# Mutating a helical minibinder against a Bacillales carrier domain-containing protein

The starting design is a 72-residue, three-helix minibinder that rests mainly its first and third helices against its target, a carrier domain-containing protein from Bacillales.

Target, possibly one domain of the protein: MREKLLELVLKTIDEFNIAYQQKLPLEKGEETPLYGKDGVVDSLGLVSLIVMIEQAIEDEWEVSLILADERALSQKTSPFLNVSLLVNYINSLMDEEIPVWTDRSL

Starting binder: SRRRRRIRMLTLEIVPTMSDLVNEMLENGASADEIIEVMNEAADEMVEDEEEKEEVKEYLEILILEVFKAAQ

A model of the two together, with the target as the first chain:
């Protein structure tokens, strides 16, 4: 399921680049920087991207996930610095929300 | 849920309108609380339903706090 999350996040970033005329470097895949010193998006750009990813997840799996949560705030390293950290964070949240998310039925 | 989809939609309508102002405020050293206040004012102007307005404000507050945390 992590692979499907990664594909969805990268697709959503592609849509974000088009909609908001941004240039997040998708050729870097999981290493794509999002926010911080090496990131391309500004503060409200990151807000918009987070909201778009939440929407995409609900569209695909019908889960109303909230990424901007105290669990993100409590992490030592922000999950919003790059795609890899973000996908790992989302994967952990989905594991809590959907039975067998990281595994299949029996 | 249908409610969460609505709140996200309203948030995505508001946020891009505020980008230039918020970027200028941050260049001038504005705090997270100051950014939250102007985003709340934008929600007051753009969201008619009082319950939806309050949910949008709560969502924006958390989003902005996350962004400021990530900047550290």
């Amino acid at each position: 399921m992590r692979e499907k999350l990664l594909e969805l996040v990268l697709k959503t970033i592609d849509e974000f680049n088009i909609a908001y005329q941004q240039k997040l470097p998708l050729e870097k895949g999981e290493e794509t920087p999002l926010y911080g010193k090496d990131g391309v998006v500004d503060s409200l750009g990151l807000v918009s991207l987070i909201v778009m990813i939440e929407q995409a997840i609900e569209d695909e799996w019908e889960v109303s996930l909230i990424l901007a949560d105290e669990r993100a705030l409590s992490q030592k390293t922000s999950p919003f610095l790059n795609v890899s950290l973000l996908v790992n964070y989302i994967n952990s949240l989905m594991d809590e929300e959907i039975p067998v998310w990281t595994d299949r039925s029996l | 849920s249908r409610r969460r989809r609505r709140i996200r939609m309203l948030t995505l309508e508001i946020v891009p309108t505020m980008s230039d102002l918020v970027n200028e405020m941050l260049e001038n050293g504005a705090s997270a609380d100051e950014i939250i206040e102007v985003m709340n004012e934008a929600a007051d102007e753009m969201v008619e339903d009082e319950e939806e307005k309050e949910e949008v404000k709560e969502y924006l507050e958390i989003l902005i706090l996350e962004v400021f945390k990530a900047a550290q």

Binder helix 1 brings arginines to the target's acidic Glu54, Glu58 and Asp59, and nonpolar side chains to its Leu44, Val47 and Val51. Helix 3 shares that hydrophobic surface and also reaches target Ala68, Leu73, Phe80 and Tyr35.

Every structure and outcome here is predicted, and none rests on measurement. Each mutant changes the binder and is compared with the reference, the best design so far.

## 1. Lys69

Q: What does threonine in place of Lys69 do?

A: The prediction is about level, and the starting design remains the reference. Either side chain touches target Leu73 from helix 3. Binder Glu66 loses contact with target Ala72 and Phe80, and its hydrogen bond to the Leu73 backbone, at no evident cost.

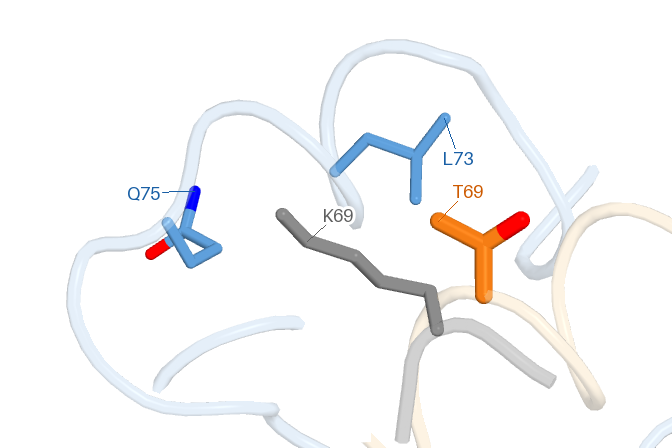
Threonine (orange) in place of Lys69 (gray), with target Leu73 and Gln75 (blue). Throughout, dashed lines are the polar contacts of just the one model drawn; the description keeps to bonds found in a majority of the models.

## 2. Arg4

Q: How does glutamate in place of Arg4 fare?

A: About the same, so arginine stays. On helix 1, arginine lies against target Ser64. Glutamate hydrogen-bonds to that serine but brings negative charge near target Glu58, and these effects may cancel.

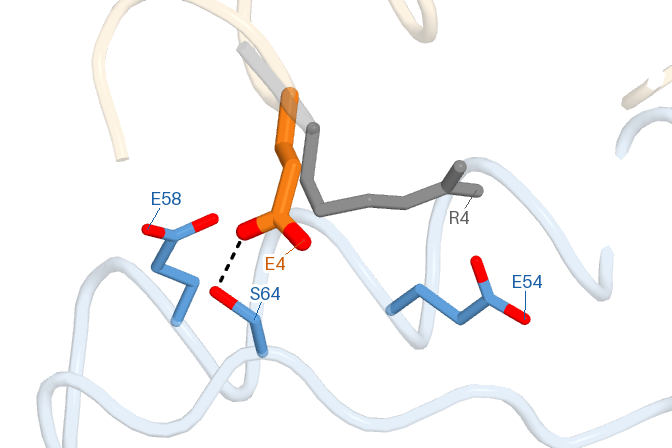
Glutamate in place of Arg4, with target Glu54, Glu58 and Ser64.

## 3. Ser1

Q: What follows from valine in place of Ser1?

A: It is expected to hurt and is dropped. Serine makes backbone hydrogen bonds with target Glu58 and Ser64. Valine finds no lasting partner, and binder Arg4 also leaves Ser64, suggesting that serine helps anchor this end of the chain.

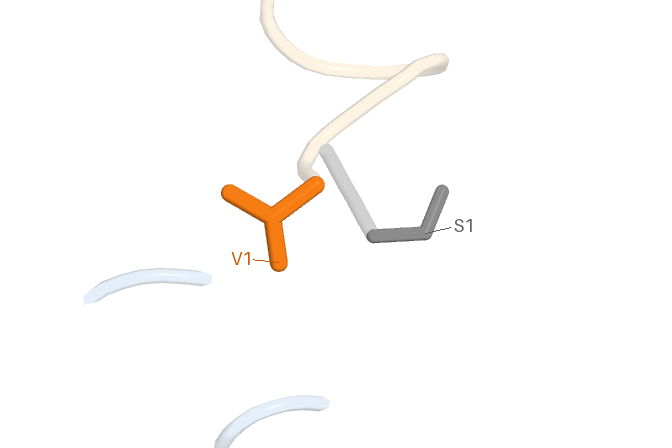
Valine in place of Ser1, with the old binder superimposed on the new pose.

## 4. Leu63

Q: How does valine in place of Leu63 compare?

A: It comes out behind in the prediction, so leucine stays. From helix 3, leucine meets target Val47, Ile50 and Ala68. The shorter valine misses Ile50, probably leaving this hydrophobic patch underfilled.

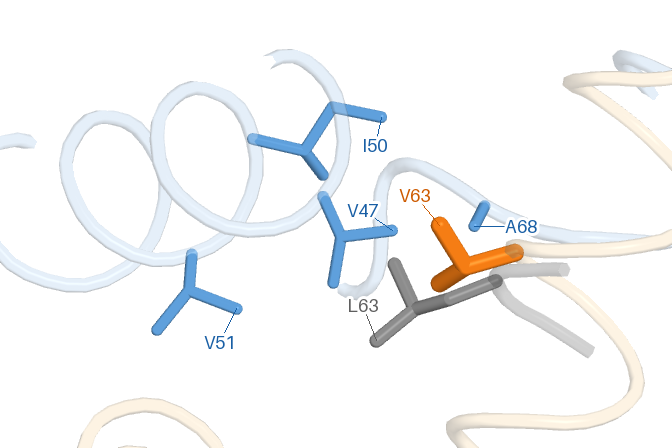
Valine in place of Leu63, with target Val47, Ile50, Val51 and Ala68.

## 5. Leu63

Q: What does tyrosine in place of Leu63 do?

A: It also falls behind and is discarded. Tyrosine keeps leucine's partners and adds a hydrogen bond to target Glu54, so the contacts do not explain the loss. With both smaller and larger replacements trailing, the site may prefer leucine's shape.

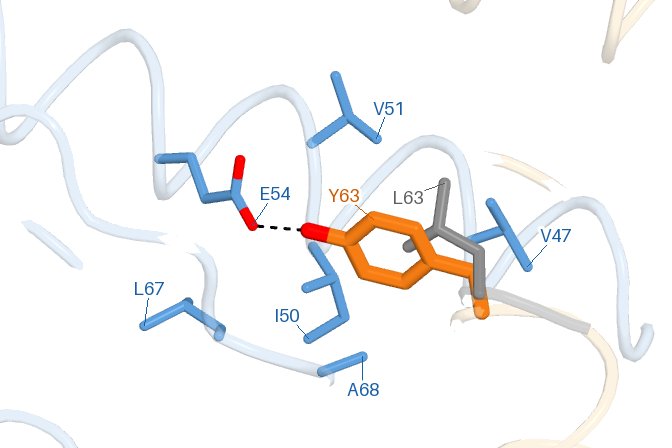
Tyrosine in place of Leu63, with target Val47, Ile50, Glu54 and Ala68.

## 6. Ala71

Q: What happens with glutamine in place of Ala71?

A: The prediction hardly moves, and alanine stays. Glutamine preserves the contact with target Tyr35 and adds a hydrogen bond to it. At the tip of helix 3, competition from water may make that bond worth little.

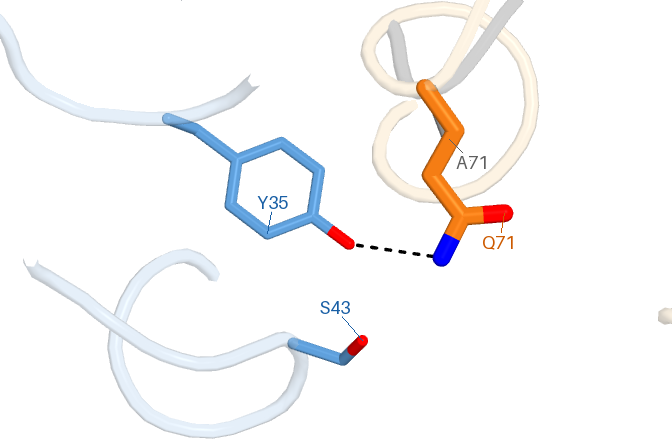
Glutamine in place of Ala71, with target Tyr35 and Ser43.

## 7. Asn23

Q: How does isoleucine in place of Asn23 fare?

A: It roughly ties the reference and is not adopted. Asparagine, on helix 1, hydrogen-bonds to target Asp42, which isoleucine only grazes. Binder Met39 also loses target Leu44, so neither interaction seems essential.

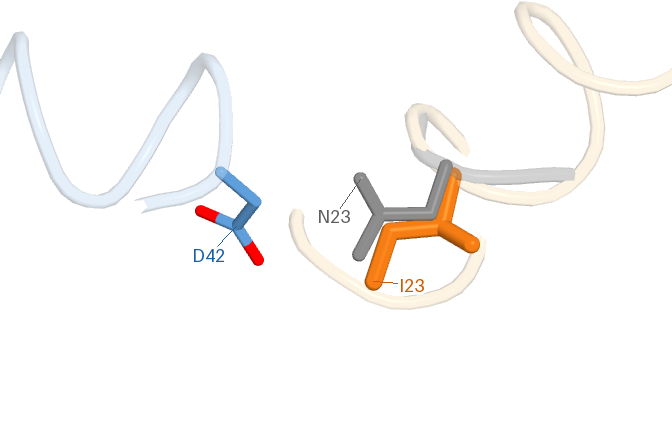
Isoleucine in place of Asn23, with target Asp42.

## 8. Arg5

Q: What follows from tyrosine in place of Arg5?

A: No clear change is predicted, and the reference stands. Salt bridges from helix 1 to target Glu58 and Asp59 give way to contact with target Gln55. The new packing may compensate, or the bridges may contribute little.

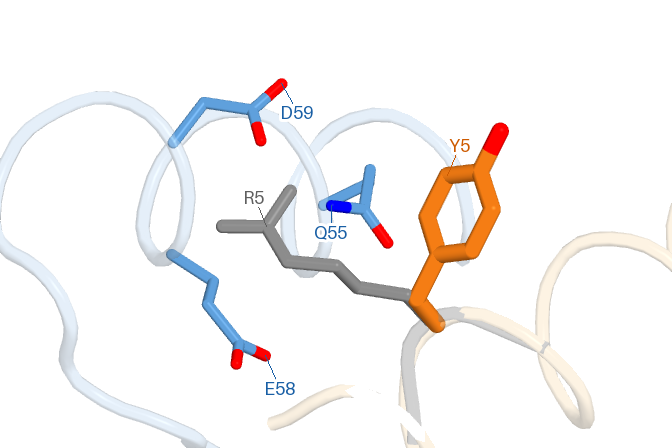
Tyrosine in place of Arg5, with target Gln55, Glu58 and Asp59.

## 9. Glu66

Q: How does valine in place of Glu66 compare?

A: It comes out ahead in the prediction and becomes the reference. Both residues lie on helix 3 against target Ala68, Ala72, Leu73 and Phe80. These are all nonpolar, so valine probably spares the cost of stripping water from a charged group. The gain comes despite losing glutamate's hydrogen bond to the Leu73 backbone, binder Arg4's contact with target Ser64, and binder Arg5's salt bridge to target Glu58.

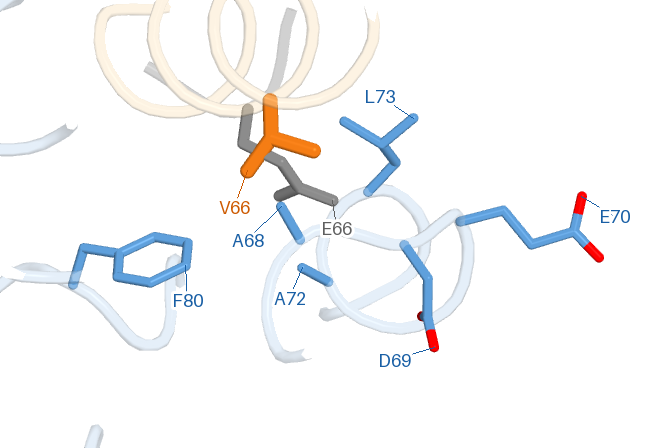
Valine in place of Glu66, with target Ala68, Ala72, Leu73 and Phe80.

## 10. Pro16

Q: What does phenylalanine in place of Pro16 do?

A: It runs about even with the Val66 reference, so proline stays in helix 1. Either ring meets target Tyr20. Binder Phe68 picks up target Ser43, while binder Val15 and Ala70 lose target Val47 and Tyr35 respectively, perhaps an even trade.

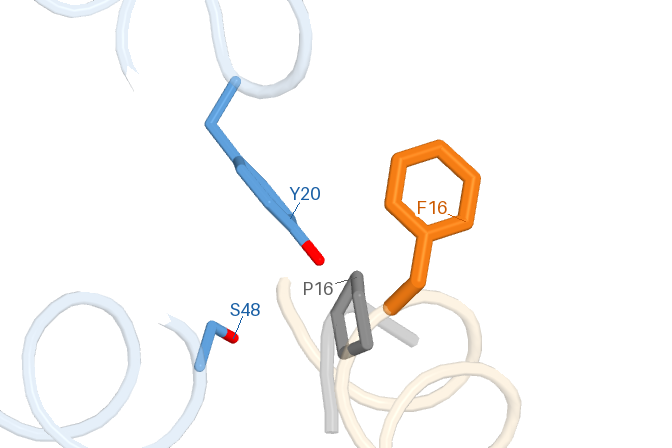
Phenylalanine in place of Pro16, with target Tyr20 and Ser48.

## 11. Ile62

Q: What happens with phenylalanine in place of Ile62?

A: It is expected to help and joins Val66 in the reference. Isoleucine touches target Ala68 and Asp69 from helix 3, and the aromatic ring extends that reach to target Glu70 and Leu73. Broader packing is the likely benefit. Helix 1 may contribute too, as binder Arg4 and Arg5 recover their lost interactions and Arg8 settles against target Glu58.

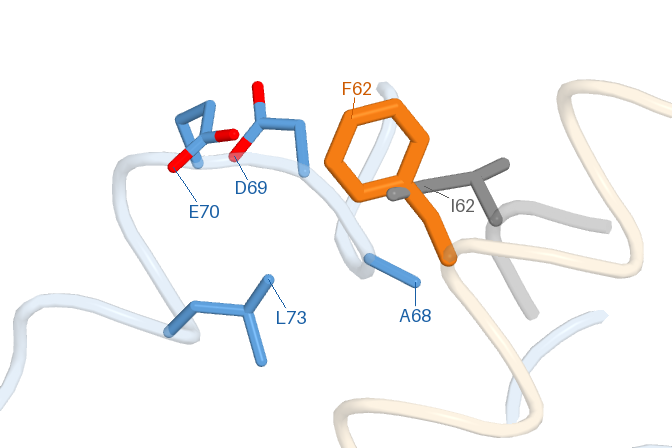
Phenylalanine in place of Ile62, with target Ala68, Asp69, Glu70 and Leu73.

## 12. Val66

Q: How does leucine in place of Val66 fare?

A: It comes out behind in the prediction, so valine stays. In this reference valine touches target Ala68, Leu73 and Phe80, and leucine adds Ala72. However, binder Arg4 loses target Ser64 and Ile66, and binder Arg8 no longer lies against target Glu58. The extra bulk may shift how the binder sits.

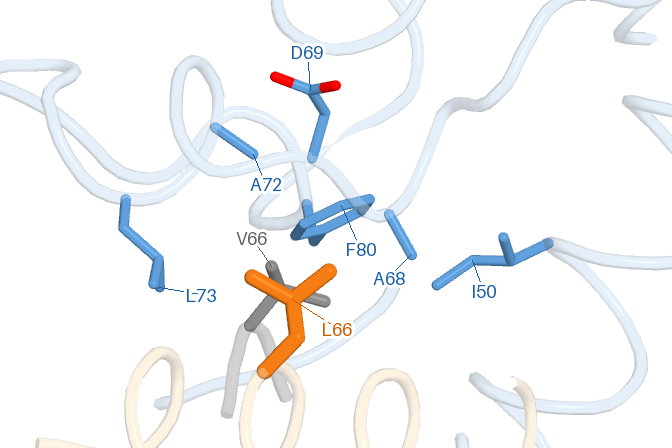
Leucine in place of Val66, with target Ala68, Ala72, Leu73 and Phe80.

## 13. Leu26

Q: What follows from isoleucine in place of Leu26?

A: The prediction is essentially unchanged, and leucine remains. Both isomers merely brush target Ser43 from helix 1, so their branching probably matters little to the interface.

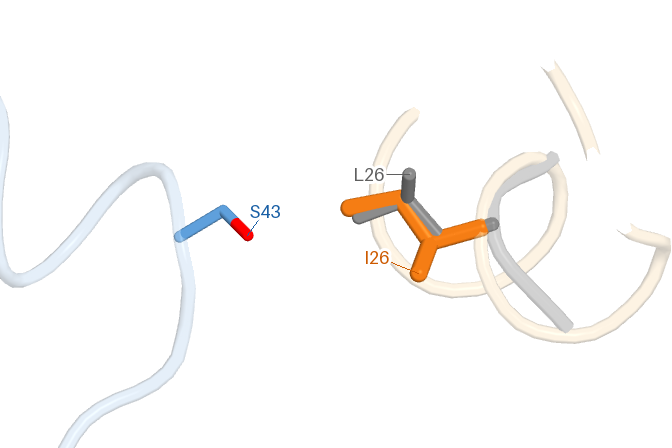
Isoleucine in place of Leu26, with target Ser43.

## 14. Ala71

Q: With Phe62 and Val66 in the binder, what does glutamine in place of Ala71 do?

A: It is again about neutral and is left out. Glutamine adds its hydrogen bond to target Tyr35, while binder Met39 loses target Leu44. The extra bond brings no clear gain in either background.

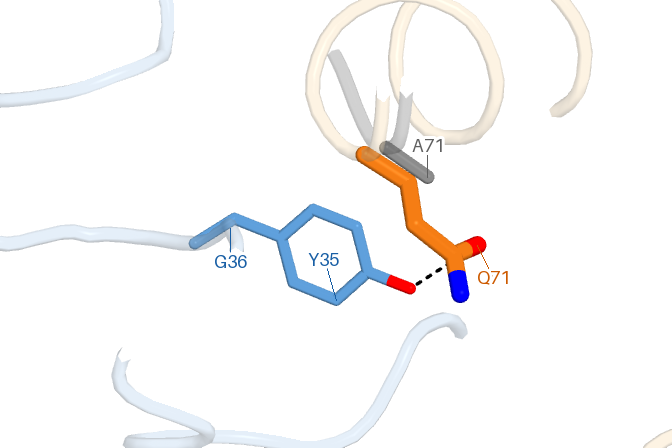
Glutamine in place of Ala71, with target Tyr35 and Gly36.

## 15. Tyr59

Q: How does lysine in place of Tyr59 compare?

A: It finishes about level, so tyrosine stays. From helix 3, tyrosine rests on target Val51 and Glu54, hydrogen-bonding to the latter. Lysine instead forms a salt bridge with Glu54, and binder Arg4 gains a hydrogen bond to the target's Ser64 backbone. These may offset the lost packing.

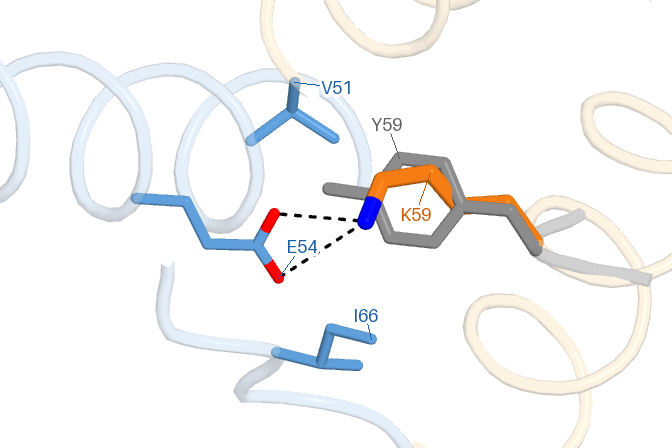
Lysine in place of Tyr59, with target Val51, Glu54 and Ile66.

## 16. Phe68

Q: What happens with tyrosine in place of Phe68?

A: Little changes in the prediction, and the mutation is not kept. Neither ring consistently engages the target from this helix 3 position, which probably explains the tie, although binder Val67 gains contact with target Val47.

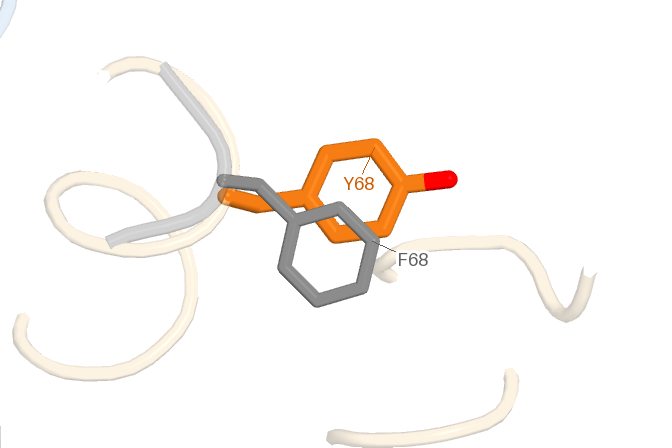
Tyrosine in place of binder Phe68, with no target residue near enough to show.

## 17. Val67

Q: How does isoleucine in place of Val67 fare?

A: It roughly matches the reference, so valine stays. Both meet target Tyr35, Ser43 and Leu46 from helix 3. Isoleucine also reaches target Val47, but binder Ala71 loses Tyr35, possibly cancelling any benefit.

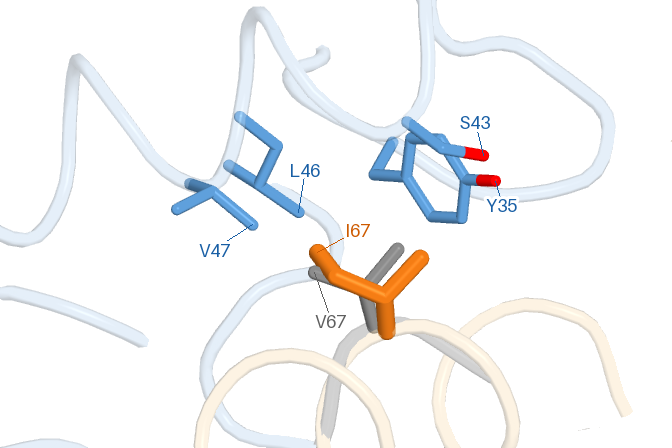
Isoleucine in place of Val67, with target Tyr35, Ser43, Leu46 and Val47.

## What the predictions favor

The best design carries valine in place of Glu66 and phenylalanine in place of Ile62. It comes out far ahead of the start in the prediction, and its interface is modelled with confidence.

Final binder: SRRRRRIRMLTLEIVPTMSDLVNEMLENGASADEIIEVMNEAADEMVEDEEEKEEVKEYLEFLILVVFKAAQ

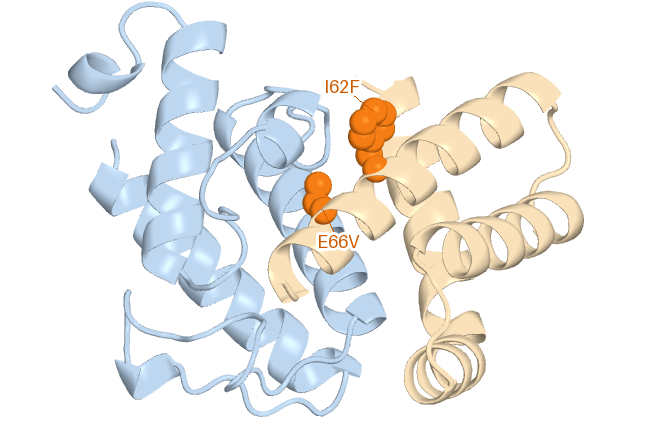
The final complex, with the target pale blue, the binder pale orange, and binder Phe62 and Val66 as orange spheres.

The predictions favor well-fitted nonpolar side chains on binder helix 3. Position 62 does better with an aromatic ring that reaches target Leu73. Position 63 prefers leucine against target Val47 and Ile50, and position 66 prefers compact, uncharged valine beside target Leu73 and Phe80. There is more freedom at position 67, which accepts valine or isoleucine, and at 59, where tyrosine or lysine can partner target Glu54.

At the binder's amino terminus, serine is favored over valine. Binder Arg8 faces the target's acidic patch, and binder Leu12 and Val15 cover hydrophobic surface, but these positions are not mutated, so their preferences remain untested.

The predictions argue against glutamate or the bulkier leucine at binder position 66, and against valine or tyrosine at 63. They also discourage adding hydrogen bonds for their own sake: this target appears to reward nonpolar side chains sized to its surface.